The nanobody covered a surface of the alphaproteobacterial UPF0102 protein SAMN04488071_0292 where a helix, a β-strand and the C-terminal tail come together. Hydrophobic side chains lay between these elements, bordered by charged residues of the helix and a loop bearing a tyrosine.

The target sequence was: MTGARQQAEARGRKAEAFAAWFLRLKGYSILEERYRSPYGEIDLVARKGKLIAFVEVKSRKTDRDARESVTFRQRSRIEKAALDWLARHKEMNASVRFDVIAIVPGGLPSHIKDAWRPEG

The starting nanobody was: EVQLVESGGGVVQPGGSLRLSCAASGFTLGEYQMYWYRQAAGIERELIAYITSGGDTNYVDSVKGRFTISRDNSENTMYLQMNSLRAEDTGLYYCARFYFVYDRRRNTYKVSYHWGQGTLVTVSS

Computed backbone of the complex, before any changes:
């Protein structure tokens, strides 16, 4: 077990906690943190009214384009995990969005709504 | 045109077995996550099992150990082997493929479905 792995995990949890706090201020309820599915993990699942947002949290040294940091493979895994979550929680009639929250050192989170379209 | 056709349903005694088939056309079944649902009279459809594009399978607790999903990509067909059947397994069985469709009015997505017509399974003495 490496200390670098433990520190990286702790930083990820801090970023996700900060993103969750930020979403709550914007009127979201946090339904899941680190939802695990057979297809992959979703950082946050959040609700605002009838909307369910599946949120990926990215931590960057600069505020470059966090949208570009979510790879095709990562998007595909999140999309499959989202379908799994919706089926298991009987939310198949919900409005759905895929978002990114970018955490930049020294700044407030940037909430990128509708950050990618799911692949058909 | 995407189509799913279920077959293999019938009448069986408690403790018996059936093998259901889901034949797909209009898409390559093995490239998608595929689902089995069932619907008893007066109840909403319920998820019972699914298979991922990678071949991993998942089951709800009520069928775990009794039902097995498999697929044959050369036949573009998914299967549900049902063993140790019980009266509560009676219902219409559907296979499904889900996908996200854009809702322009809300700038969000919603889940849509390709369903088959279903195949009836009756477990009775």
């Amino acid at each position: 077990m490496t200390g670098a792995r433990q520190q990286a995990e702790a930083r990820g949890r801090k970023a996700e906690a900060f993103a969750a706090w930020f979403l709550r201020l914007k009127g979201y309820s946090i339904l899941e943190e680190r939802y695990r599915s057979p297809y992959g993990e979703i950082d946050l699942v959040a609700r605002k009214g009838k909307l369910i947002a599946f949120v990926e949290v990215k931590s960057r040294k600069t505020d470059r384009d966090a949208r570009e940091s979510v790879t095709f493979r990562q998007r595909s895994r999140i999309e499959k995990a989202a379908l799994d979550w919706l089926a298991r929680h009987k939310e198949m009639n919900a409005s759905v969005r895929f978002d990114v929250i970018a955490i930049v050192p020294g700044g407030l989170p940037s909430h990128i709504k509708d950050a990618w379209r799911p692949e058909g | 045109e995407v189509q799913l056709v279920e077959s293999g349903g019938g009448v069986v005694q408690p403790g018996g077995s059936l093998r259901l088939s889901c034949a797909a056309s209009g898409f390559t079944l093995g490239e998608y996550q595929m689902y089995w649902y069932r619907q008893a009279a007066g109840i909403e459809r319920e998820l019972i099992a699914y298979i991922t594009s990678g071949g991993d399978t998942n089951y709800v607790d009520s069928v775990k150990g009794r039902f097995t999903i498999s697929r044959d990509n050369s036949e573009n067909t998914m299967y549900l082997q049902m063993n140790s059947l019980r009266a509560e397994d009676t219902g219409l069985y559907y296979c499904a493929r889900f996908y996200f469709v854009y809702d322009r009015r809300r700038n969000t997505y919603k889940v849509s479905y390709h369903w088959g017509q279903g195949t009836l399974v009756t477990v009775s003495s």

All structures and binding outcomes described here were computed, and none was measured experimentally.

In the starting model, binder F100 in CDR3 lay among target L83, L86, V96, F98 and P118, while binder Y109 paired its backbone with that of target V96. CDR1 and CDR2 met the loop around target Y39. Each design was compared with its parent, the best design up to that point. Residues are numbered sequentially along each chain, without an antibody numbering scheme.

The first design, F98P, raised computed binding by a large margin and became the parent. The phenylalanine in CDR3 had rested against target M92, whereas the proline met target L83, and binder Y109 gained a hydrogen bond to target R117. Removing the bulky ring may have let the loop settle better against the helix.

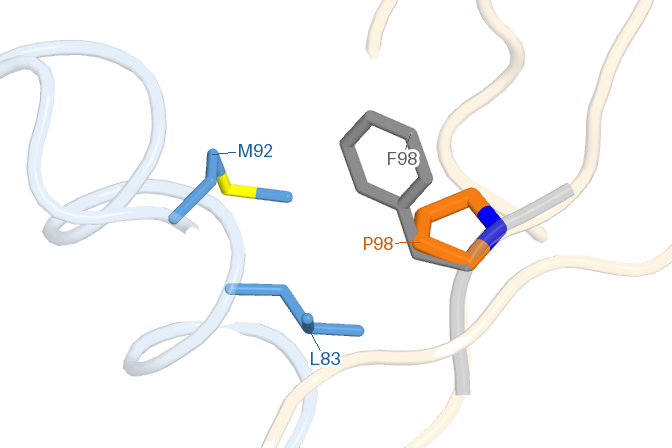
F98P is shown with target L83 and M92, with the old side chain in gray, the new one in orange and target residues in blue. Dashes in these pictures mark polar contacts in a single prediction; the text goes by what most predictions agree on, which may be fewer bonds.

R106K left predicted affinity essentially unchanged and was not kept. Either basic side chain only grazed target S95, suggesting a peripheral position in CDR3. The hydrogen bond from binder Y109 to target R117 disappeared at no evident cost.

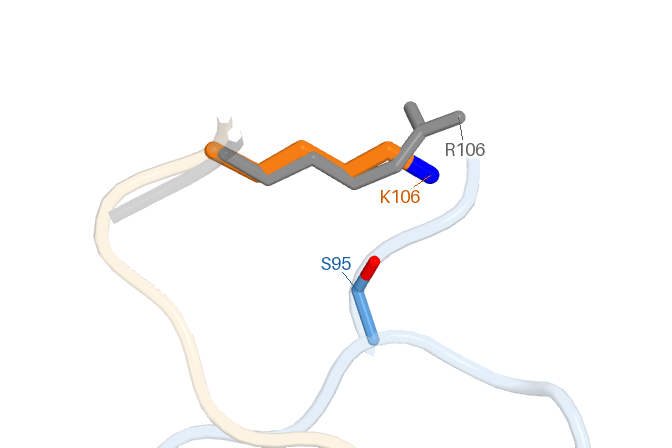
R106K is shown beside target S95.

G54L/Y113V scored below the parent and was set aside. In CDR2, leucine added bulk but only brushed target P38 and Y39. In CDR3, valine lost the tyrosine's contact with target M92. Either that loss or the replacement of a flexible glycine could have been responsible.

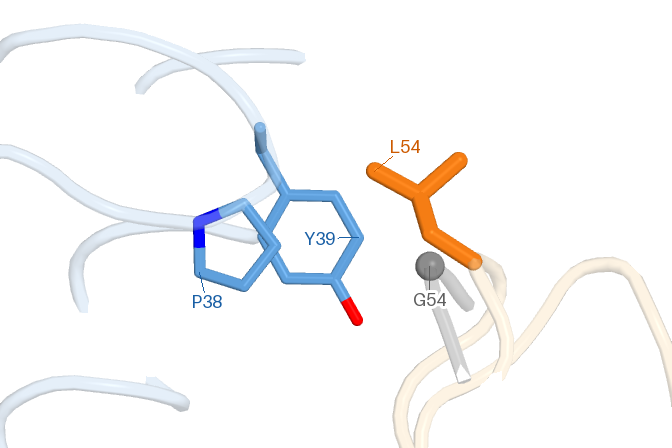
G54L is shown with target P38 and Y39.

Q33M/D56S was predicted to be tolerated, without displacing the parent. Methionine in CDR1 settled against target Y39, L83 and D84, which glutamine had hardly reached, and made a backbone hydrogen bond to that tyrosine. Serine in CDR2 gave up the aspartate's salt bridge to target R88. A gain and a loss may have cancelled.

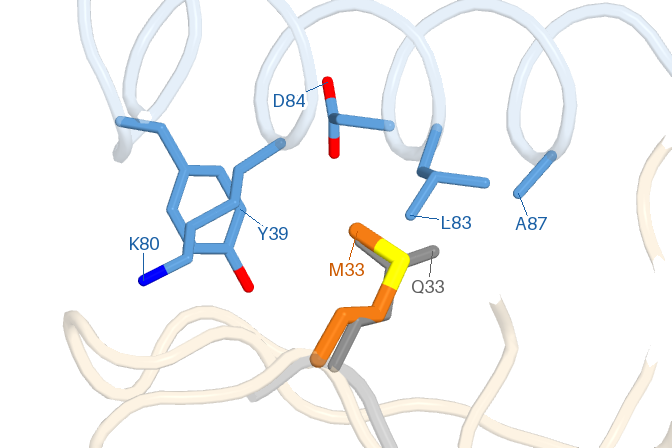
Q33M is shown among target Y39, K80, L83, D84 and A87.

With E31D/Y99R, predicted affinity increased, and both substitutions were carried forward. The CDR1 aspartate contacted target Y39 and formed a salt bridge with target K80, which the glutamate had only skimmed. Binder Y32 also came against target L83. In CDR3, arginine retained the tyrosine's contact with target G120, and its charge may have suited the acidic end of that chain. Neither substitution could be credited alone.

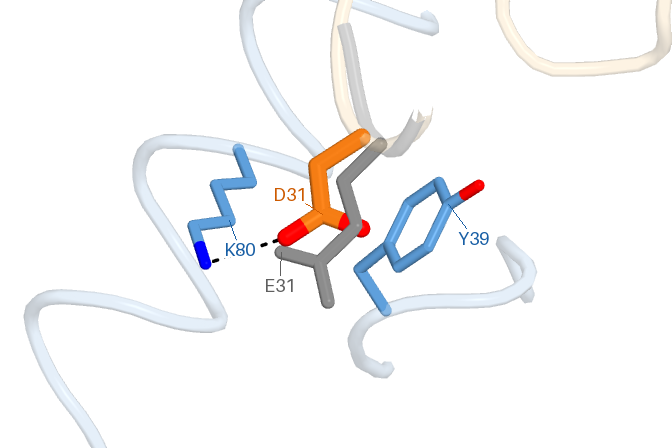
E31D is shown with target Y39 and K80, with the old binder superimposed on the new pose.

R97E/R99K sent computed binding sharply down, and the parent stood. The glutamate made no stable target contact, the lysine scarcely reached target G120, and binder D31 lost its contacts with target Y39 and K80. An acidic residue near the target's acidic tail may have disturbed the pose, although the lysine could also have contributed.

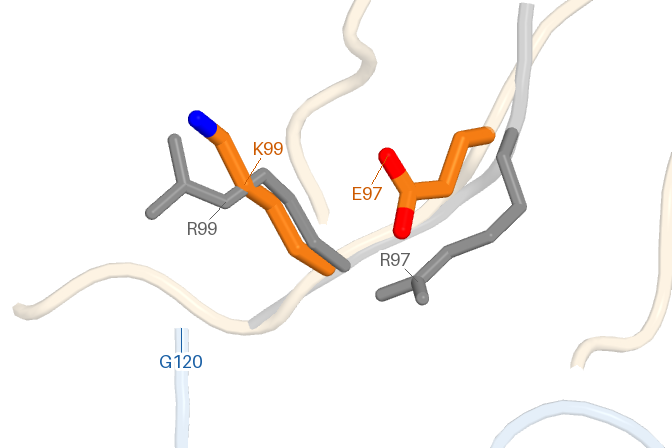
R97E/R99K is shown with target G120.

P98A/F100G was predicted to be severely damaging and was discarded. The complex could not be modelled reliably, so there were no new contacts to interpret. In the parent, binder P98 had touched target L83, while binder F100 had filled a pocket formed by target E79, A82, L83, L86, V96, F98 and P118. Emptying that pocket was a likely cause, though not an isolated one.

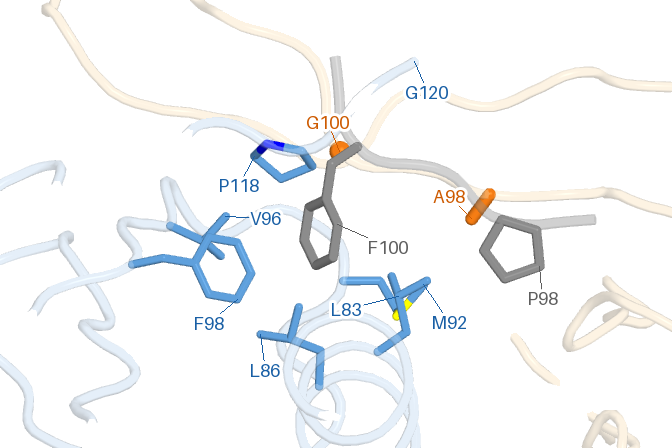
P98A/F100G is shown with target L83, L86, M92, V96, F98, P118 and G120.

For D31L/Y109I, predicted affinity decreased, and neither substitution was kept. Leucine lost the salt bridge to target K80 and made only glancing contact there and at target Y39. Isoleucine preserved the backbone pairing with target V96 but lost the tyrosine's packing and hydrogen bond with target R117, which binder Y102 took up. The decline could have arisen at either site.

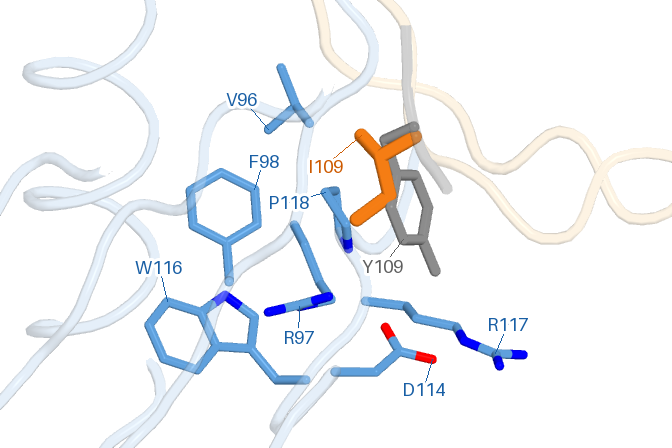
Y109I is shown with nearby target residues, including V96, F98, R117 and P118.

D31E/Q33V was predicted to be advantageous and became the new parent. The restored glutamate kept the aspartate's contacts, including the salt bridge. Valine lay against target L83, whereas glutamine had merely approached target A87. Binder Y35, Y50 and T52 gained contacts with target M92, A87 and R88, respectively. A compact hydrophobic residue plausibly seated the helix better, although valine was not tested alone.

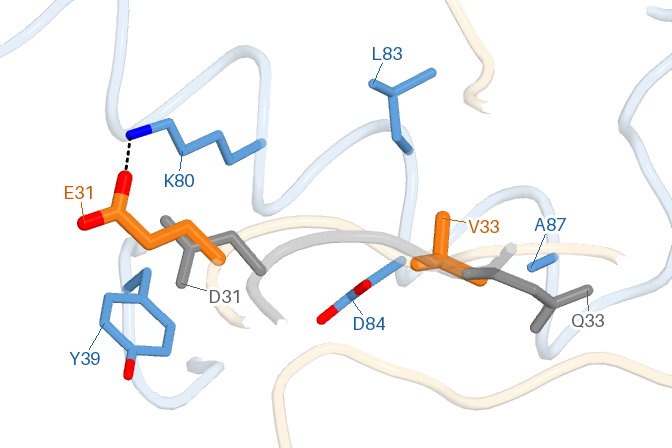
D31E/Q33V is shown with target Y39, K80, L83, D84 and A87.

After E31M, computed binding held steady, and the parent was retained. Methionine still lay against target Y39 and K80 but could not form the salt bridge. The charge pair therefore seemed dispensable when packing was preserved.

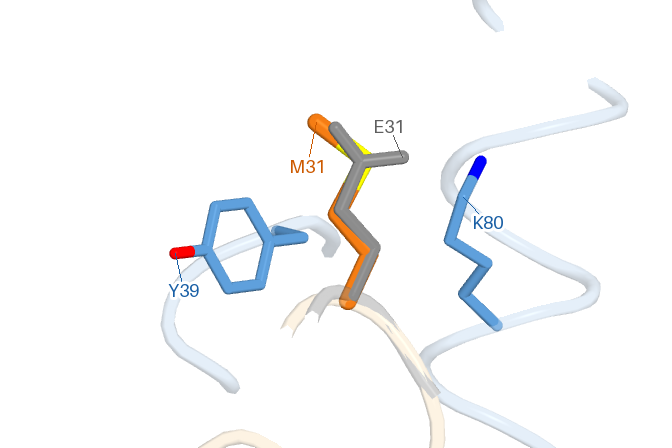
E31M is shown beside target Y39 and K80.

R97L scored about level with the parent and was not adopted. The arginine's hydrogen bond to the backbone of target G120 was lost, and leucine made no lasting target contact. This suggested that the earlier decline with R97E/R99K involved more than simply losing binder R97.

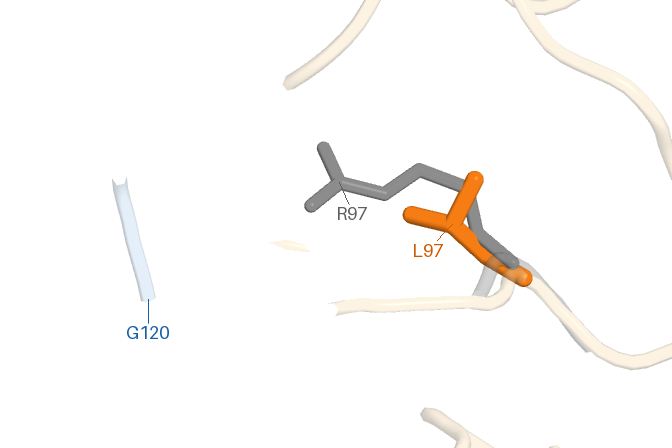
R97L is shown with target G120.

F100D/R106S decreased predicted affinity greatly and was dropped. No dependable binding pose emerged. Binder R106 had been marginal to the interface, whereas aspartate at position 100 offered a charged group to a largely hydrophobic pocket, making it the more probable cause.

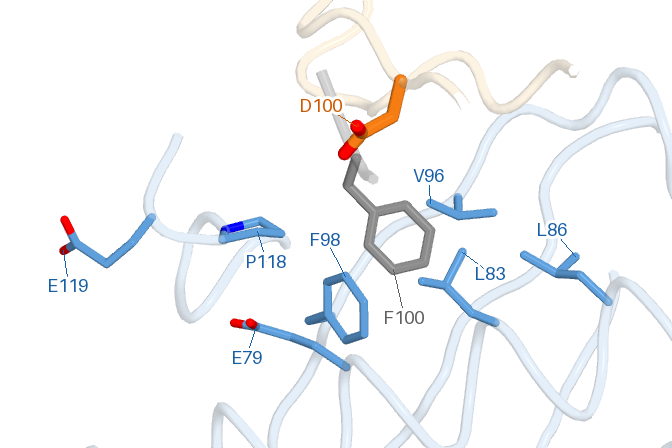
F100D is shown with target E79, L83, L86, V96, F98, P118 and E119.

Y50D/S53R scored far below the parent, which stayed in place. Within CDR2, aspartate lost the tyrosine's contact with target A87. Arginine lay along target P38 and Y39, with a backbone hydrogen bond to the latter, but lacked the serine's hydrogen bond to target D84. Binder E31 and Y32 also lost packing, suggesting that the disruption spread to CDR1.

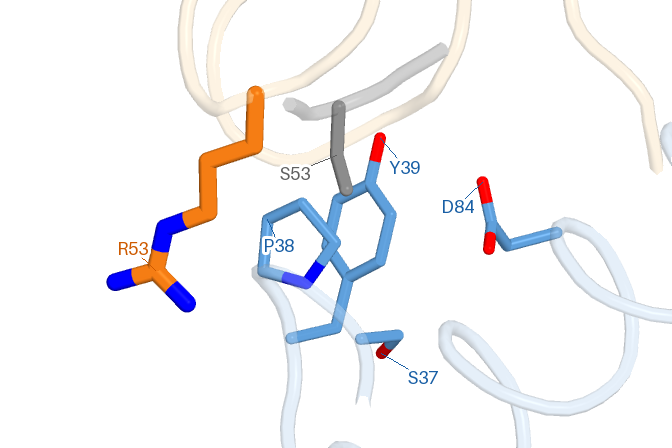
S53R is shown with target S37, P38, Y39 and D84.

D56E/R106S made little difference to computed binding and was not carried forward. Glutamate maintained both the packing and the salt bridge with target R88, and serine, like arginine, hardly touched target S95. The tolerance of R106S here pointed to F100D as the damaging member of the earlier pair.

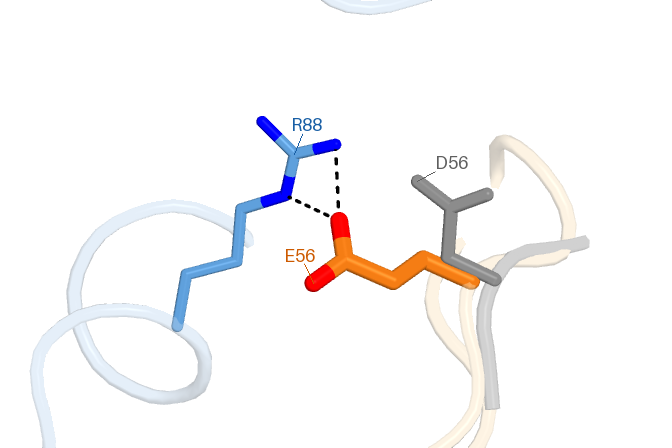
D56E is shown beside target R88.

P98S/Y109F was predicted to be tolerated, leaving the parent unchanged. Phenylalanine reproduced the backbone pairing with target V96 and the contacts with target R117 and P118, so the tyrosine hydroxyl appeared unnecessary. Serine lost contact with target M92 and only brushed target L83. The benefit of F98P may thus have owed more to removing bulk than to proline itself.

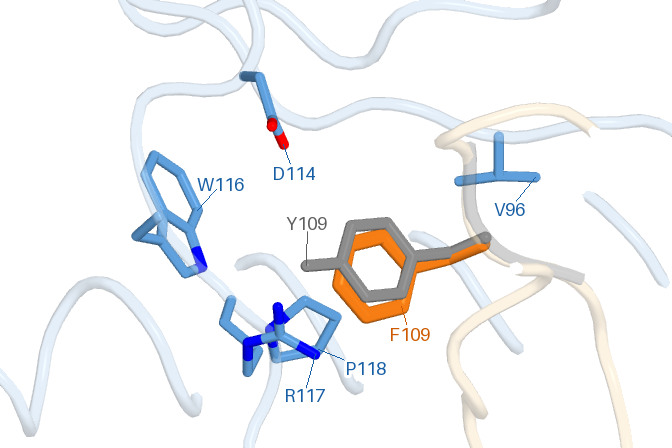
Y109F is shown with target V96, D114, W116, R117 and P118.

The best design overall was the one produced by D31E/Q33V. Because position 31 had returned to glutamate, it differed from the start by Q33V/F98P/Y99R. Its predicted binding was far stronger than that of the start, and its interface was modelled with confidence.

Its sequence was: EVQLVESGGGVVQPGGSLRLSCAASGFTLGEYVMYWYRQAAGIERELIAYITSGGDTNYVDSVKGRFTISRDNSENTMYLQMNSLRAEDTGLYYCARPRFVYDRRRNTYKVSYHWGQGTLVTVSS

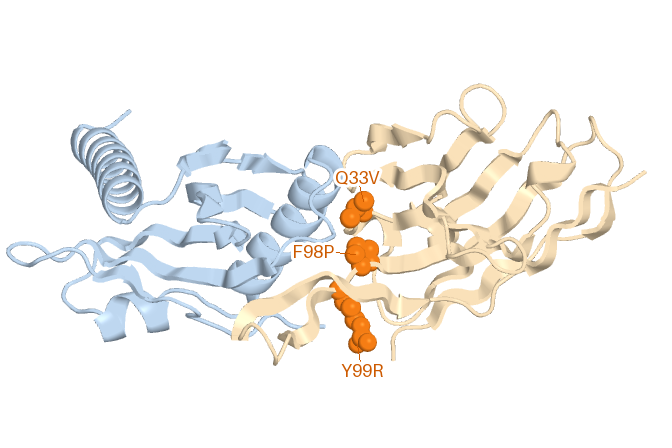
The final complex is shown with the target in pale blue, the binder in pale orange and side chains that differ from the start as orange spheres.

Taken together, the predictions favored a binder with phenylalanine at position 100, filling the hydrophobic pocket between the target's helix, strand and tail. Alongside it they favored an aromatic residue at 109, paired through its backbone with target V96, and a small residue at 98. Paired substitutions gave less direct support for a compact hydrophobic side chain at 33 against target L83, arginine at 99 by the C-terminus, and an acidic residue at 56 facing target R88. The same qualification applied to keeping binder Y50, S53, G54 and Y113. Position 31 accepted an acidic residue or methionine against target Y39 and K80, position 97 accepted leucine, and position 106 was permissive.

The predictions argued against glycine or aspartate at binder position 100 and a bulky ring at 98. They also strongly disfavored an acid at 97 combined with lysine at 99, and an acid at 50 combined with arginine at 53.